# A minibinder and its variants against a CENP-V/GFA domain-containing protein

The target, a CENP-V/GFA domain-containing protein from Helotiales: MPSGGCFCDAIRISYTGEPDAHVLCHCKDCHKISGATYSNNLVLPEGQFKLESGKPKTITKTADSGKKITSHFCGDCGTTLYRTGDTFANQVILKAGVLDDENWANENVPKGELYAGGRVKWVSAIPGAAQIDKMPS

The starting design, a 64-residue minibinder: DPKLEKSARNAAMAVIAMINGSSPGPAGFDSYEEAKEFARIVFSPSKNEKILERIIEIFADYFQ

Modelled complex:
């Protein structure tokens, strides 16, 4: 049962079973949310996700579609732990980087890359992962 | 099975929402088969084969 938390450990989370999907996202919003050149995301049914301790703060942004997406983050240290949204009720998008197991990332390769046209030039595509650009033509 | 259908739809819609969440326009697949192939790779094969097949169909139908 993978578990993790924010940088100051005030908020703890865990998940069970296999994620529905494991993807990187190279979009501009994900750059801002993660403070990195991509986000690393686990898509989990809510029944497979648990907020073990602490109470995240939230910020909600309205996408261009009019749909609301909410980031859940630690108010003390700023770490974003997971996201929820109107268009994916009963799902949680967990940020894989908050997991504690130092080998988890080495053992769990993302299966897809979203918004691959936004991948920074010095980051290589994951071999075998499915790729989608925003604008193929 | 309504619960199977709901579960499959929820999984598909989560990835669709991530694809569309930062872009005002629809993400493009050149064909239904391209969208199906993307979904086959991305969604977990550990689910019931029928649930997984349903996820793939819902996903690809969205991008038609």
């Amino acid at each position: 049962m993978p578990s993790g938390g924010c940088f100051c450990d005030a908020i703890r989370i865990s998940y069970t079973g296999e994620p529905d999907a494991h993807v990187l996202c190279h979009c501009k919003d994900c750059h801002k949310i993660s403070g990195a050149t991509y986000s690393n995301n686990l898509v989990l049914p809510e029944g497979q996700f648990k907020l073990e301790s602490g109470k995240p703060k939230t910020i909600t942004k309205t996408a261009d579609s009019g749909k609301k997406i909410t980031s859940h983050f630690c108010g003390d240290c700023g770490t974003t732990l997971y996201r929820t949204g109107d268009t994916f009720a009963n799902q949680v998008i967990l940020k894989a980087g908050v997991l504690d197991d130092e080998n988890w990332a080495n053992e769990n390769v993302p299966k897809g890359e979203l918004y691959a046209g936004g991948r920074v030039k010095w980051v290589s595509a994951i071999p075998g992962a499915a790729q989608i650009d925003k604008m193929p033509s | 099975d309504p619960k199977l259908e709901k579960s499959a739809r929820n999984a598909a819609m989560a990835v669709i929402a991530m694809i569309n969440g930062s872009s005002p326009g629809p993400a493009g697949f050149d064909s239904y088969e391209e969208a199906k192939e993307f979904a086959r790779i991305v969604f977990s094969p550990s689910k019931n084969e029928k649930i997984l097949e349903r996820i793939i169909e819902i996903f690809a139908d969205y991008f038609q």

The site combined hydrophobic strand and loop residues with an acidic edge at target Glu18 and Asp20. From the binder's first helix, Met18 lay against target Val23, Asn41, Ile93 and Leu114, while the second helix covered target Ala130 to Ile132.

All structures and binding effects were computed, not measured. Each variant made two edits to the binder, starting from the best design so far.

## Ala17Glu and Ile19Pro

In the first helix, Ala17 rested on target Phe88, and Ile19 on target Leu114 and Ile132. The variant's predicted affinity was far lower than the starting design's. No reliable pose emerged; proline may have distorted the helix, or glutamate suited its aromatic neighbour poorly.

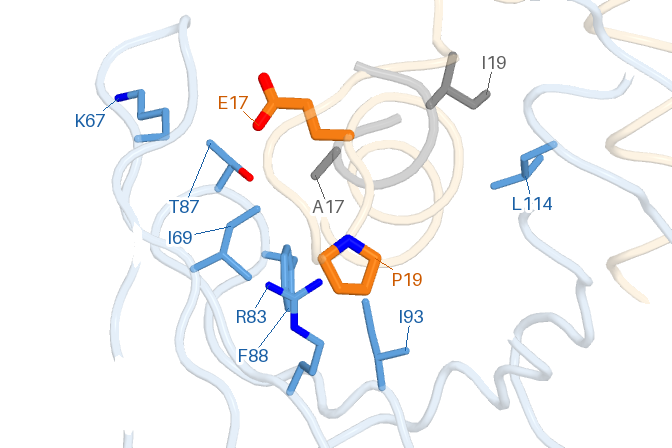
Ala17Glu and Ile19Pro overlaid on the earlier pose near target Phe88 and Leu114, with old side chains gray, new ones orange and target residues blue. The close-ups each come from a single predicted structure, whose polar contacts are dashed; a bond that most other predictions lack is treated as absent in the text.

## Ile19Lys and Phe29Tyr

Ile19 and loop residue Phe29 both touched target Ile132. This variant showed a large loss in computed affinity. It could not be placed with confidence, perhaps because a charge and a hydroxyl were costly to bury against a hydrophobic surface.

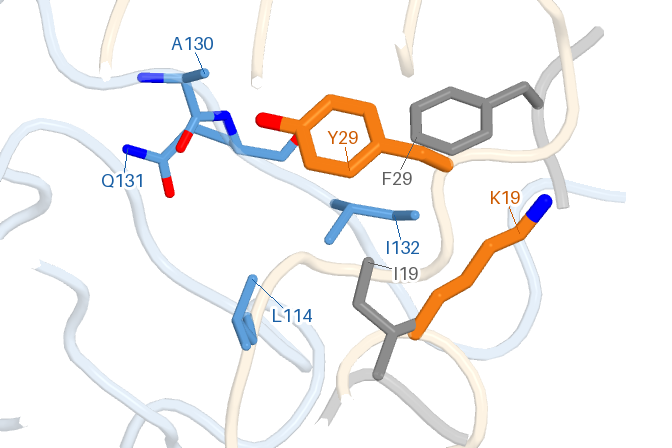
Ile19Lys and Phe29Tyr overlaid on the earlier pose near target Leu114 and Ile132.

## Phe43Val and Ser46Thr

Phe43, in the second helix, grazed target Asp20 and Ala21; loop residue Ser46 met target Glu18. Together, the edits were predicted to weaken binding greatly. The pose was too uncertain for contacts to explain why.

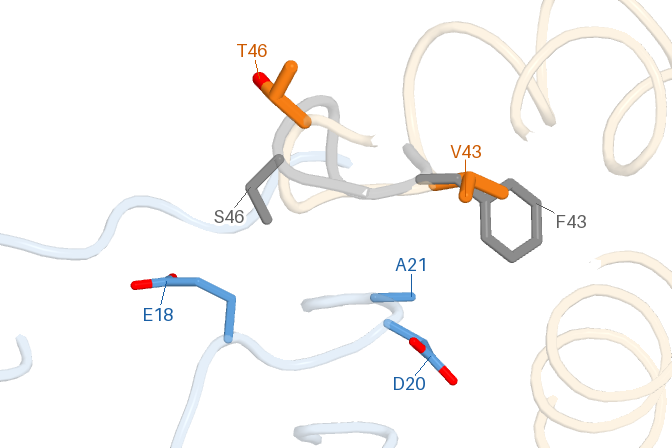
Phe43Val and Ser46Thr near target Glu18, Asp20 and Ala21.

## Ile19Thr and Ser23Ala

Ile19 lay against target Leu114 and Ile132, while loop residue Ser23 brushed target Lys134. The prediction was much weaker binding, so the starting design remained. No dependable pose resulted; threonine may have been too small and polar to replace isoleucine.

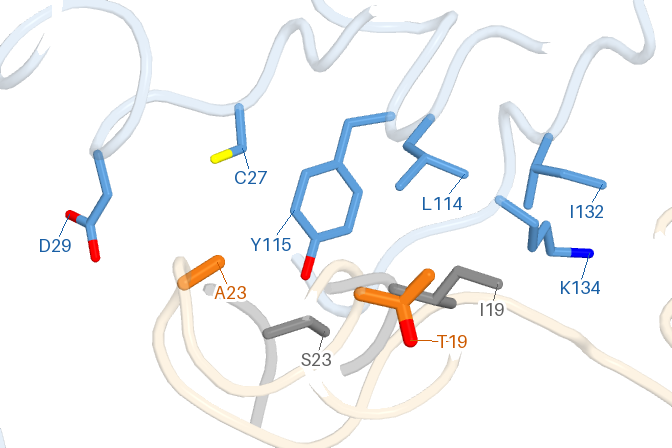
Ile19Thr and Ser23Ala near target Leu114, Ile132 and Lys134.

## Ala27Gln and Ile51Arg

Loop residue Ala27 scarcely reached target Ile132 and Lys134; Ile51, in the third helix, had no steady partner. Predicted affinity was far higher, and both edits were carried forward.

Gln27 lay along target Ile132, Asp133 and Lys134. Arg51 formed a salt bridge with target Asp20, which lost its bridge to binder Lys47 and its backbone hydrogen bond to binder Ser44. The fuller packing, the new charge pair or both could explain the gain.

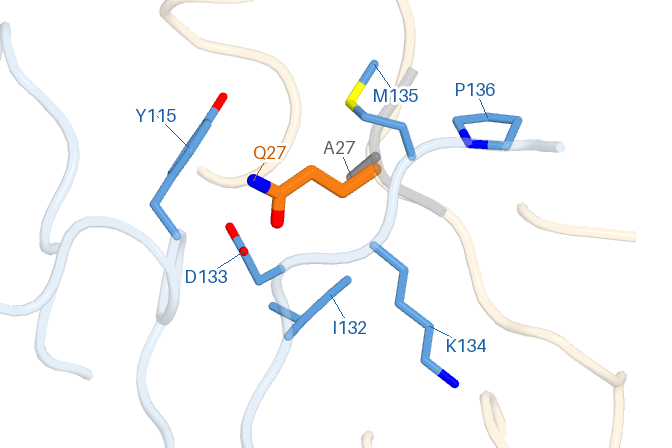
Ala27Gln beside target Ile132, Asp133 and Lys134.

## Gly21Ala and Gly28Ser

Gly21, ending the first helix, skimmed target Ala63 and Tyr115; loop residue Gly28 skimmed target Ile132 and Pro136. The variant showed little change in computed affinity and was not kept. Ala21 reached target Ile69 and the loop gained hydrogen bonds, but losses elsewhere, including binder Asn10's bond to target Asn90, may have offset them.

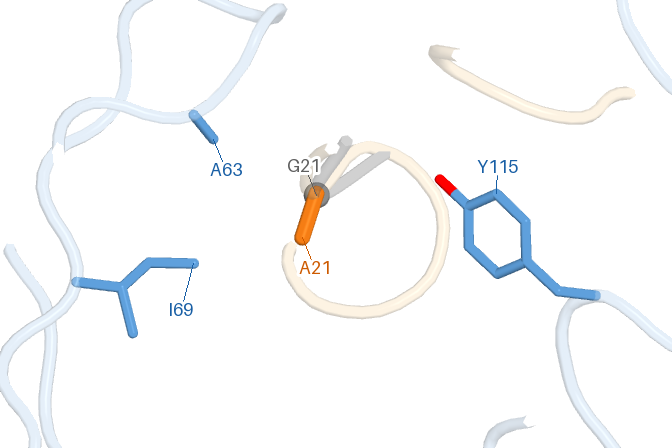
Gly21Ala near target Ala63, Ile69 and Tyr115.

## Lys6Thr and Pro24Asp

Lys6, in the first helix, grazed target Asn90, and loop residue Pro24 by now had no steady contact. These edits were predicted to improve binding, and both joined the best design so far.

Thr6 made no lasting contact. Asp24 met target Cys27, Lys28 and Tyr115 and hydrogen-bonded to the backbone of that lysine. This anchoring plausibly outweighed repulsion from nearby target Asp29, although neither edit was tested alone.

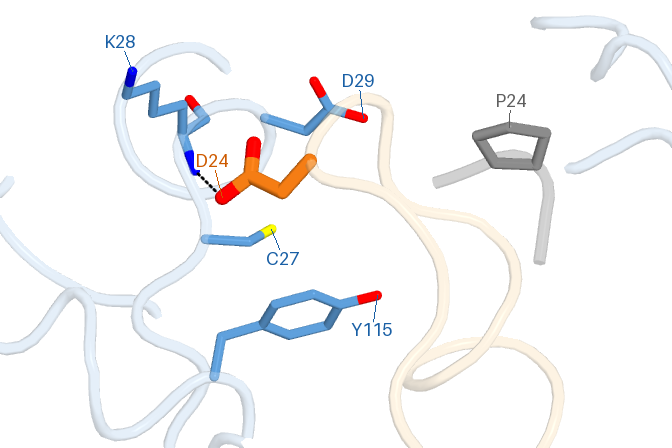
Pro24Asp near target Cys27, Lys28, Asp29 and Tyr115, with the old binder overlaid on the new pose.

## Ala11Leu and Pro26Arg

Ala11, in the first helix, sat against target Asp20, and loop residue Pro26 against target Pro136. The prediction was greatly weakened binding. Leu11 added target Val43 and Arg26 made a backbone hydrogen bond with target Met135, but binder Asn10, Phe43 and Pro45 lost contacts. The bulkier leucine may have wedged the surfaces apart.

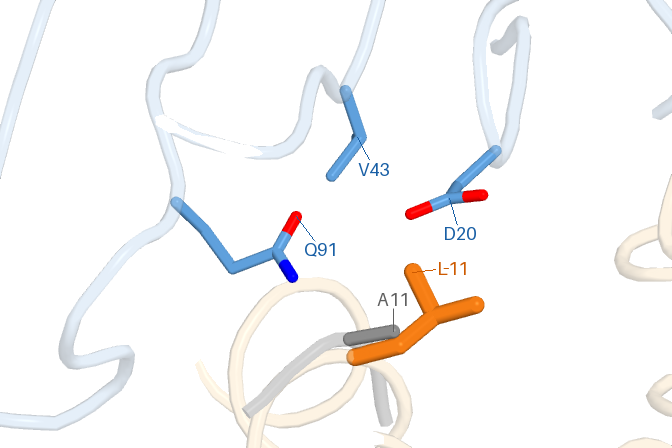
Ala11Leu near target Asp20, Val43 and Gln91.

## Val42Ile and Arg51Lys

Val42, in the second helix, lightly touched several target residues, including Val23; Arg51 paired with target Asp20. Modelled affinity was about the same, and neither edit was kept. Ile42 settled against target Val23 and Lys51 preserved the salt bridge, suggesting that either positive side chain could serve.

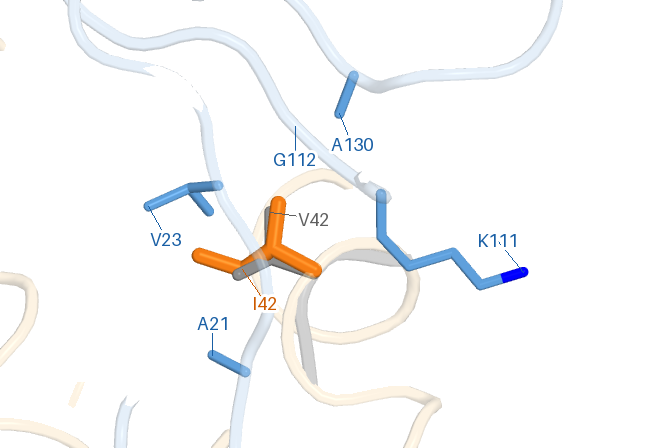
Val42Ile near target Ala21, Val23 and Lys111.

## Ile19Met and Pro45Gly

Ile19 touched target Leu114 and Ile132, its backbone hydrogen-bonding to target Tyr115; loop residue Pro45 met target Pro19 and Lys111. The variant brought no clear change in predicted affinity and was set aside. Gly45 made only faint contact, but Met19 retained isoleucine's interactions, probably because it was also large and hydrophobic.

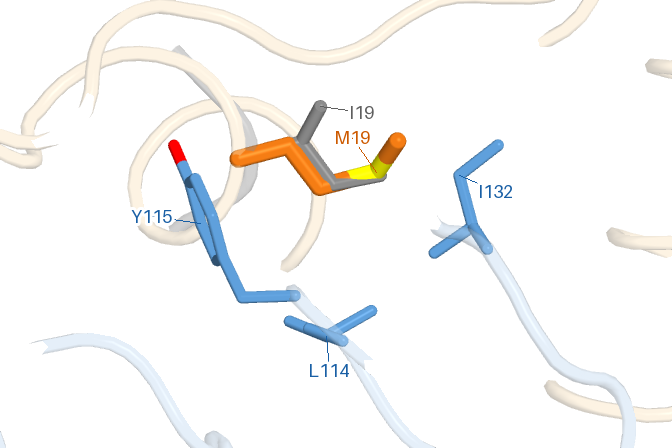
Ile19Met beside target Leu114, Tyr115 and Ile132.

## Ala11Glu and Phe38Leu

Ala11 faced target Asp20, while Phe38, in the second helix, spanned target Ala130, Gln131 and Ile132. With these edits, the binder was expected to bind far more weakly. Glu11 put negative charge beside the aspartate, and Leu38 kept only target Ala130. Both repulsion and lost packing probably contributed.

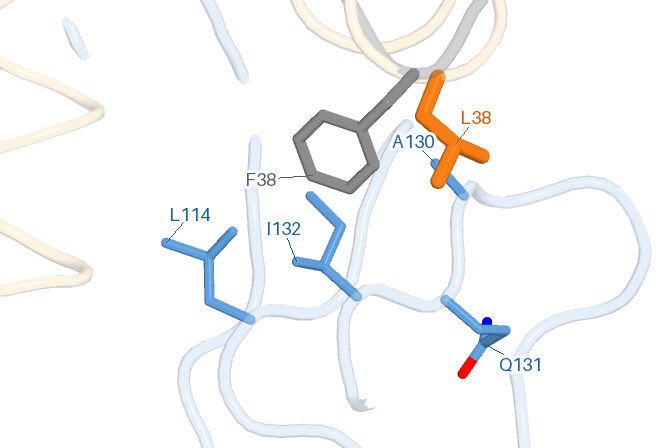
Phe38Leu near target Ala130, Gln131 and Ile132.

## Ala11Tyr and Ala17Glu

The two alanines touched target Asp20 and Phe88, respectively. Computed binding fell far below that of the best design so far. Tyr11 added target Pro45 and Gln91, and Glu17 hydrogen-bonded to target Thr87, yet binder Phe43 lost target Asp20. That loss accompanied every enlargement of Ala11, suggesting crowding.

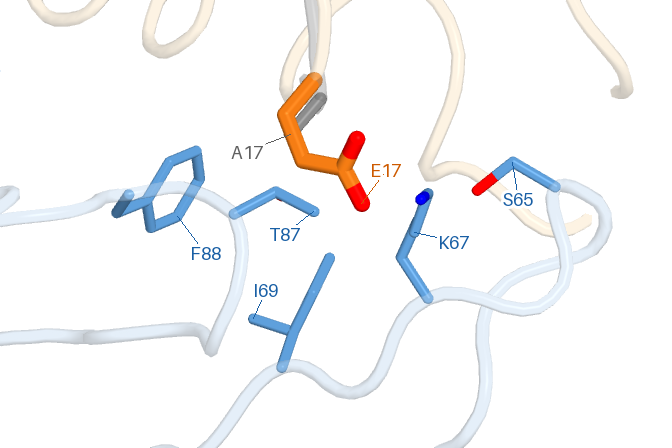
Ala17Glu near target Lys67, Thr87 and Phe88.

## Ser22Phe and Tyr62Gln

Loop residue Ser22 nestled against target Cys27 and Tyr115; Tyr62, in the third helix, had no steady target contact. Predicted affinity was lower. Phe22 met target Ala63 instead, perhaps being too large for serine's niche. Gln62 remained out of contact, though an effect on the fold was possible.

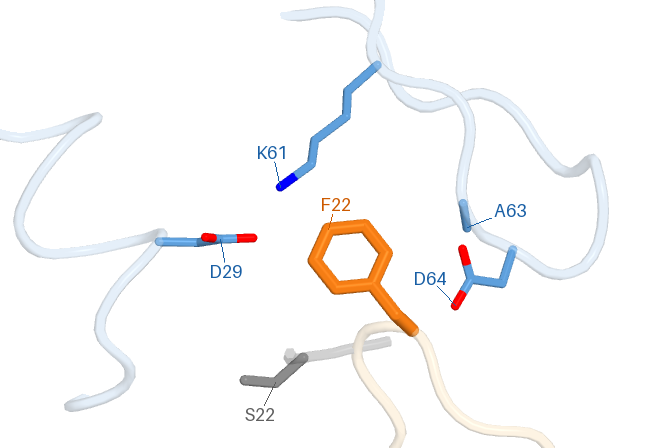
Ser22Phe near target Ala63 and Asp64, with the old binder overlaid on the new pose.

## Phe29His and Ser44Leu

In the binder's loops, Phe29 touched target Ile132 and Ser44 brushed target Lys111. The variant showed a large loss in modelled affinity. Leu44 gained contacts along target Pro19 to Ala21, but His29 shifted to target Pro136, and binder Ile19 also left target Ile132. Loosening that hydrophobic cluster may have outweighed the gains.

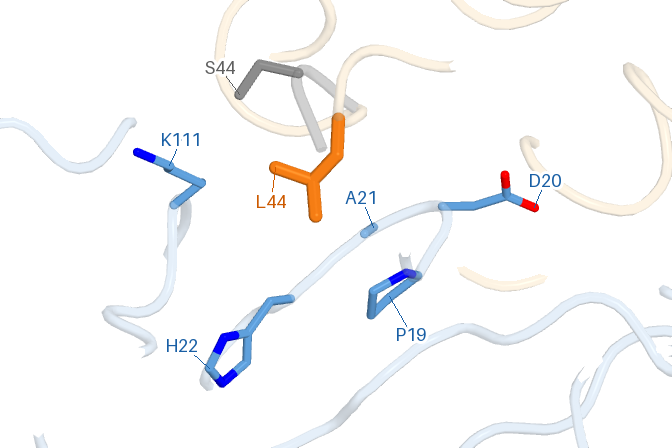
Ser44Leu near target Pro19, Asp20, Ala21 and Lys111.

## Met13Leu and Gln27Tyr

Met13, in the first helix, grazed target Thr87; Gln27 touched target Ile132 and Asp133 and hydrogen-bonded to target Tyr115's backbone. The edits were predicted to leave binding about the same and were not retained. Leu13 rested on target Thr87, while Tyr27 lost the hydrogen bond but added target Gly117 and Lys134, possibly an even trade.

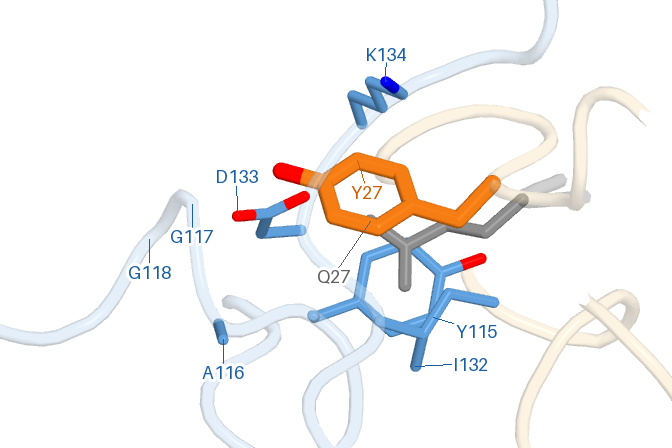
Gln27Tyr near target Tyr115, Gly117 and Ile132.

## Glu34Arg and Phe43Ala

In the second helix, Glu34 formed a salt bridge with target Lys134, and Phe43 covered target Asp20 and Ala21. The prediction was much weaker binding. Arg34 lost the bridge and Ala43 hardly reached the target, so charge reversal and lost bulk were both plausible causes.

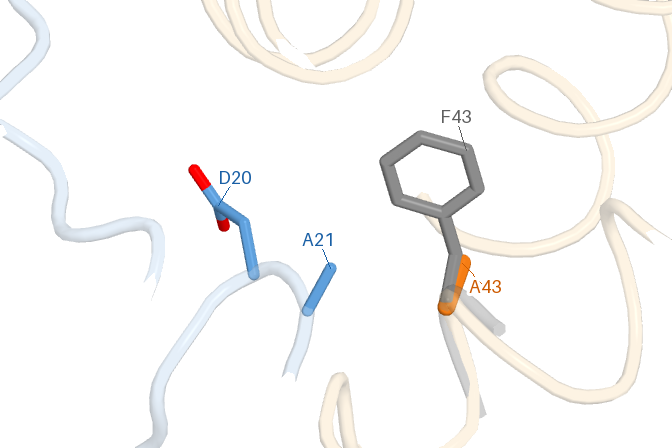
Phe43Ala near target Asp20 and Ala21.

## Asp24Tyr and Asp30Asn

Asp24 hydrogen-bonded to target Lys28's backbone, while Asp30, in the same loop, paired with target Lys134. Computed affinity was lower. Tyr24 touched target Lys28 and Asp29 without the hydrogen bond, and neutral Asn30 lost the salt bridge. Either loss could have loosened the loop.

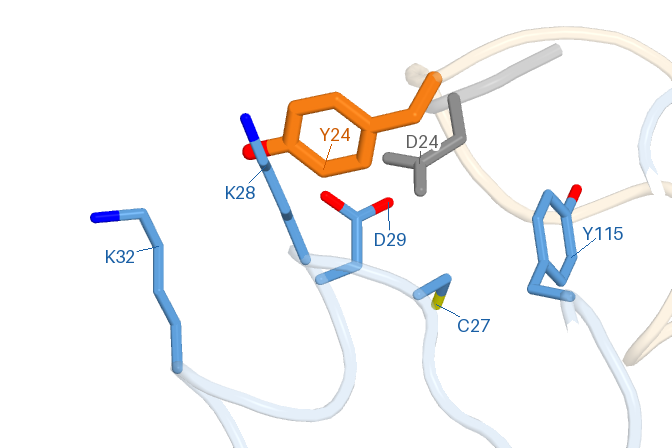
Asp24Tyr near target Lys28, Asp29 and Lys32.

## Asp24Tyr and Arg51Lys

Asp24 sat among target Cys27, Lys28 and Tyr115, and Arg51 bridged to target Asp20. This variant showed a loss in predicted affinity. Lys51 kept the bridge, whereas Tyr24 again gave up the hydrogen bond and target Cys27 and Tyr115. Since lysine had been tolerated alongside Val42Ile, tyrosine was the likelier cause.

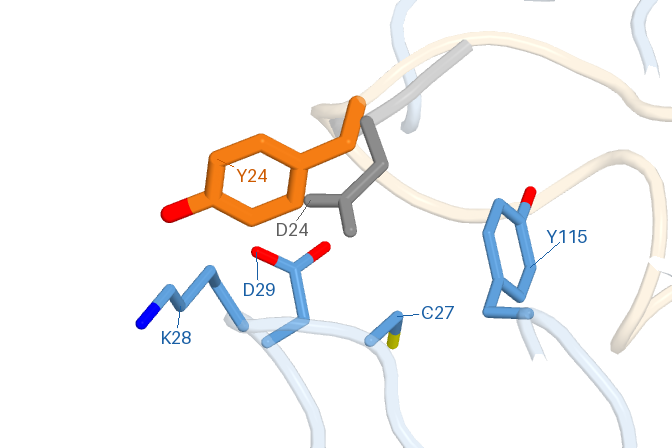
Asp24Tyr near target Cys27, Lys28, Asp29 and Tyr115.

## The best design and what the target wants

The best design carried Lys6Thr, Pro24Asp, Ala27Gln and Ile51Arg. Its interface was modelled confidently, and its predicted binding was far better than the starting design's.

Its sequence: DPKLETSARNAAMAVIAMINGSSDGPQGFDSYEEAKEFARIVFSPSKNEKRLERIIEIFADYFQ

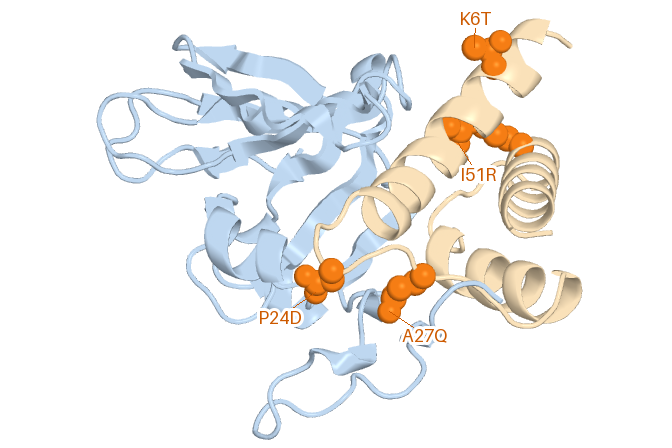
The final complex, with the target pale blue, the binder pale orange and side chains differing from the start as orange spheres.

Because edits came in pairs, preferences at single positions remain inferences. The predictions favored a hydrophobic centre, with binder Met18, Ile19, Phe29 and Phe38 covering the patch around target Leu114 and Ile132. Methionine was tolerated at binder position 19. Nearby, they favored small residues at binder positions 11, 17 and 22, and a large ring at 43.

Around that centre, they favored matched polar groups on the binder: a positive residue at 51 for target Asp20, acids at 30 and 34 for target Lys134, and aspartate at 24 for target Lys28's backbone. Glutamine or tyrosine at 27 supplied the reach to lie along target Ile132 and Asp133.

They argued against proline or polar side chains at binder position 19, bulk at 11, and replacing the interface phenylalanines or acids. Added contacts did not raise predicted affinity when substitutions disturbed these positions.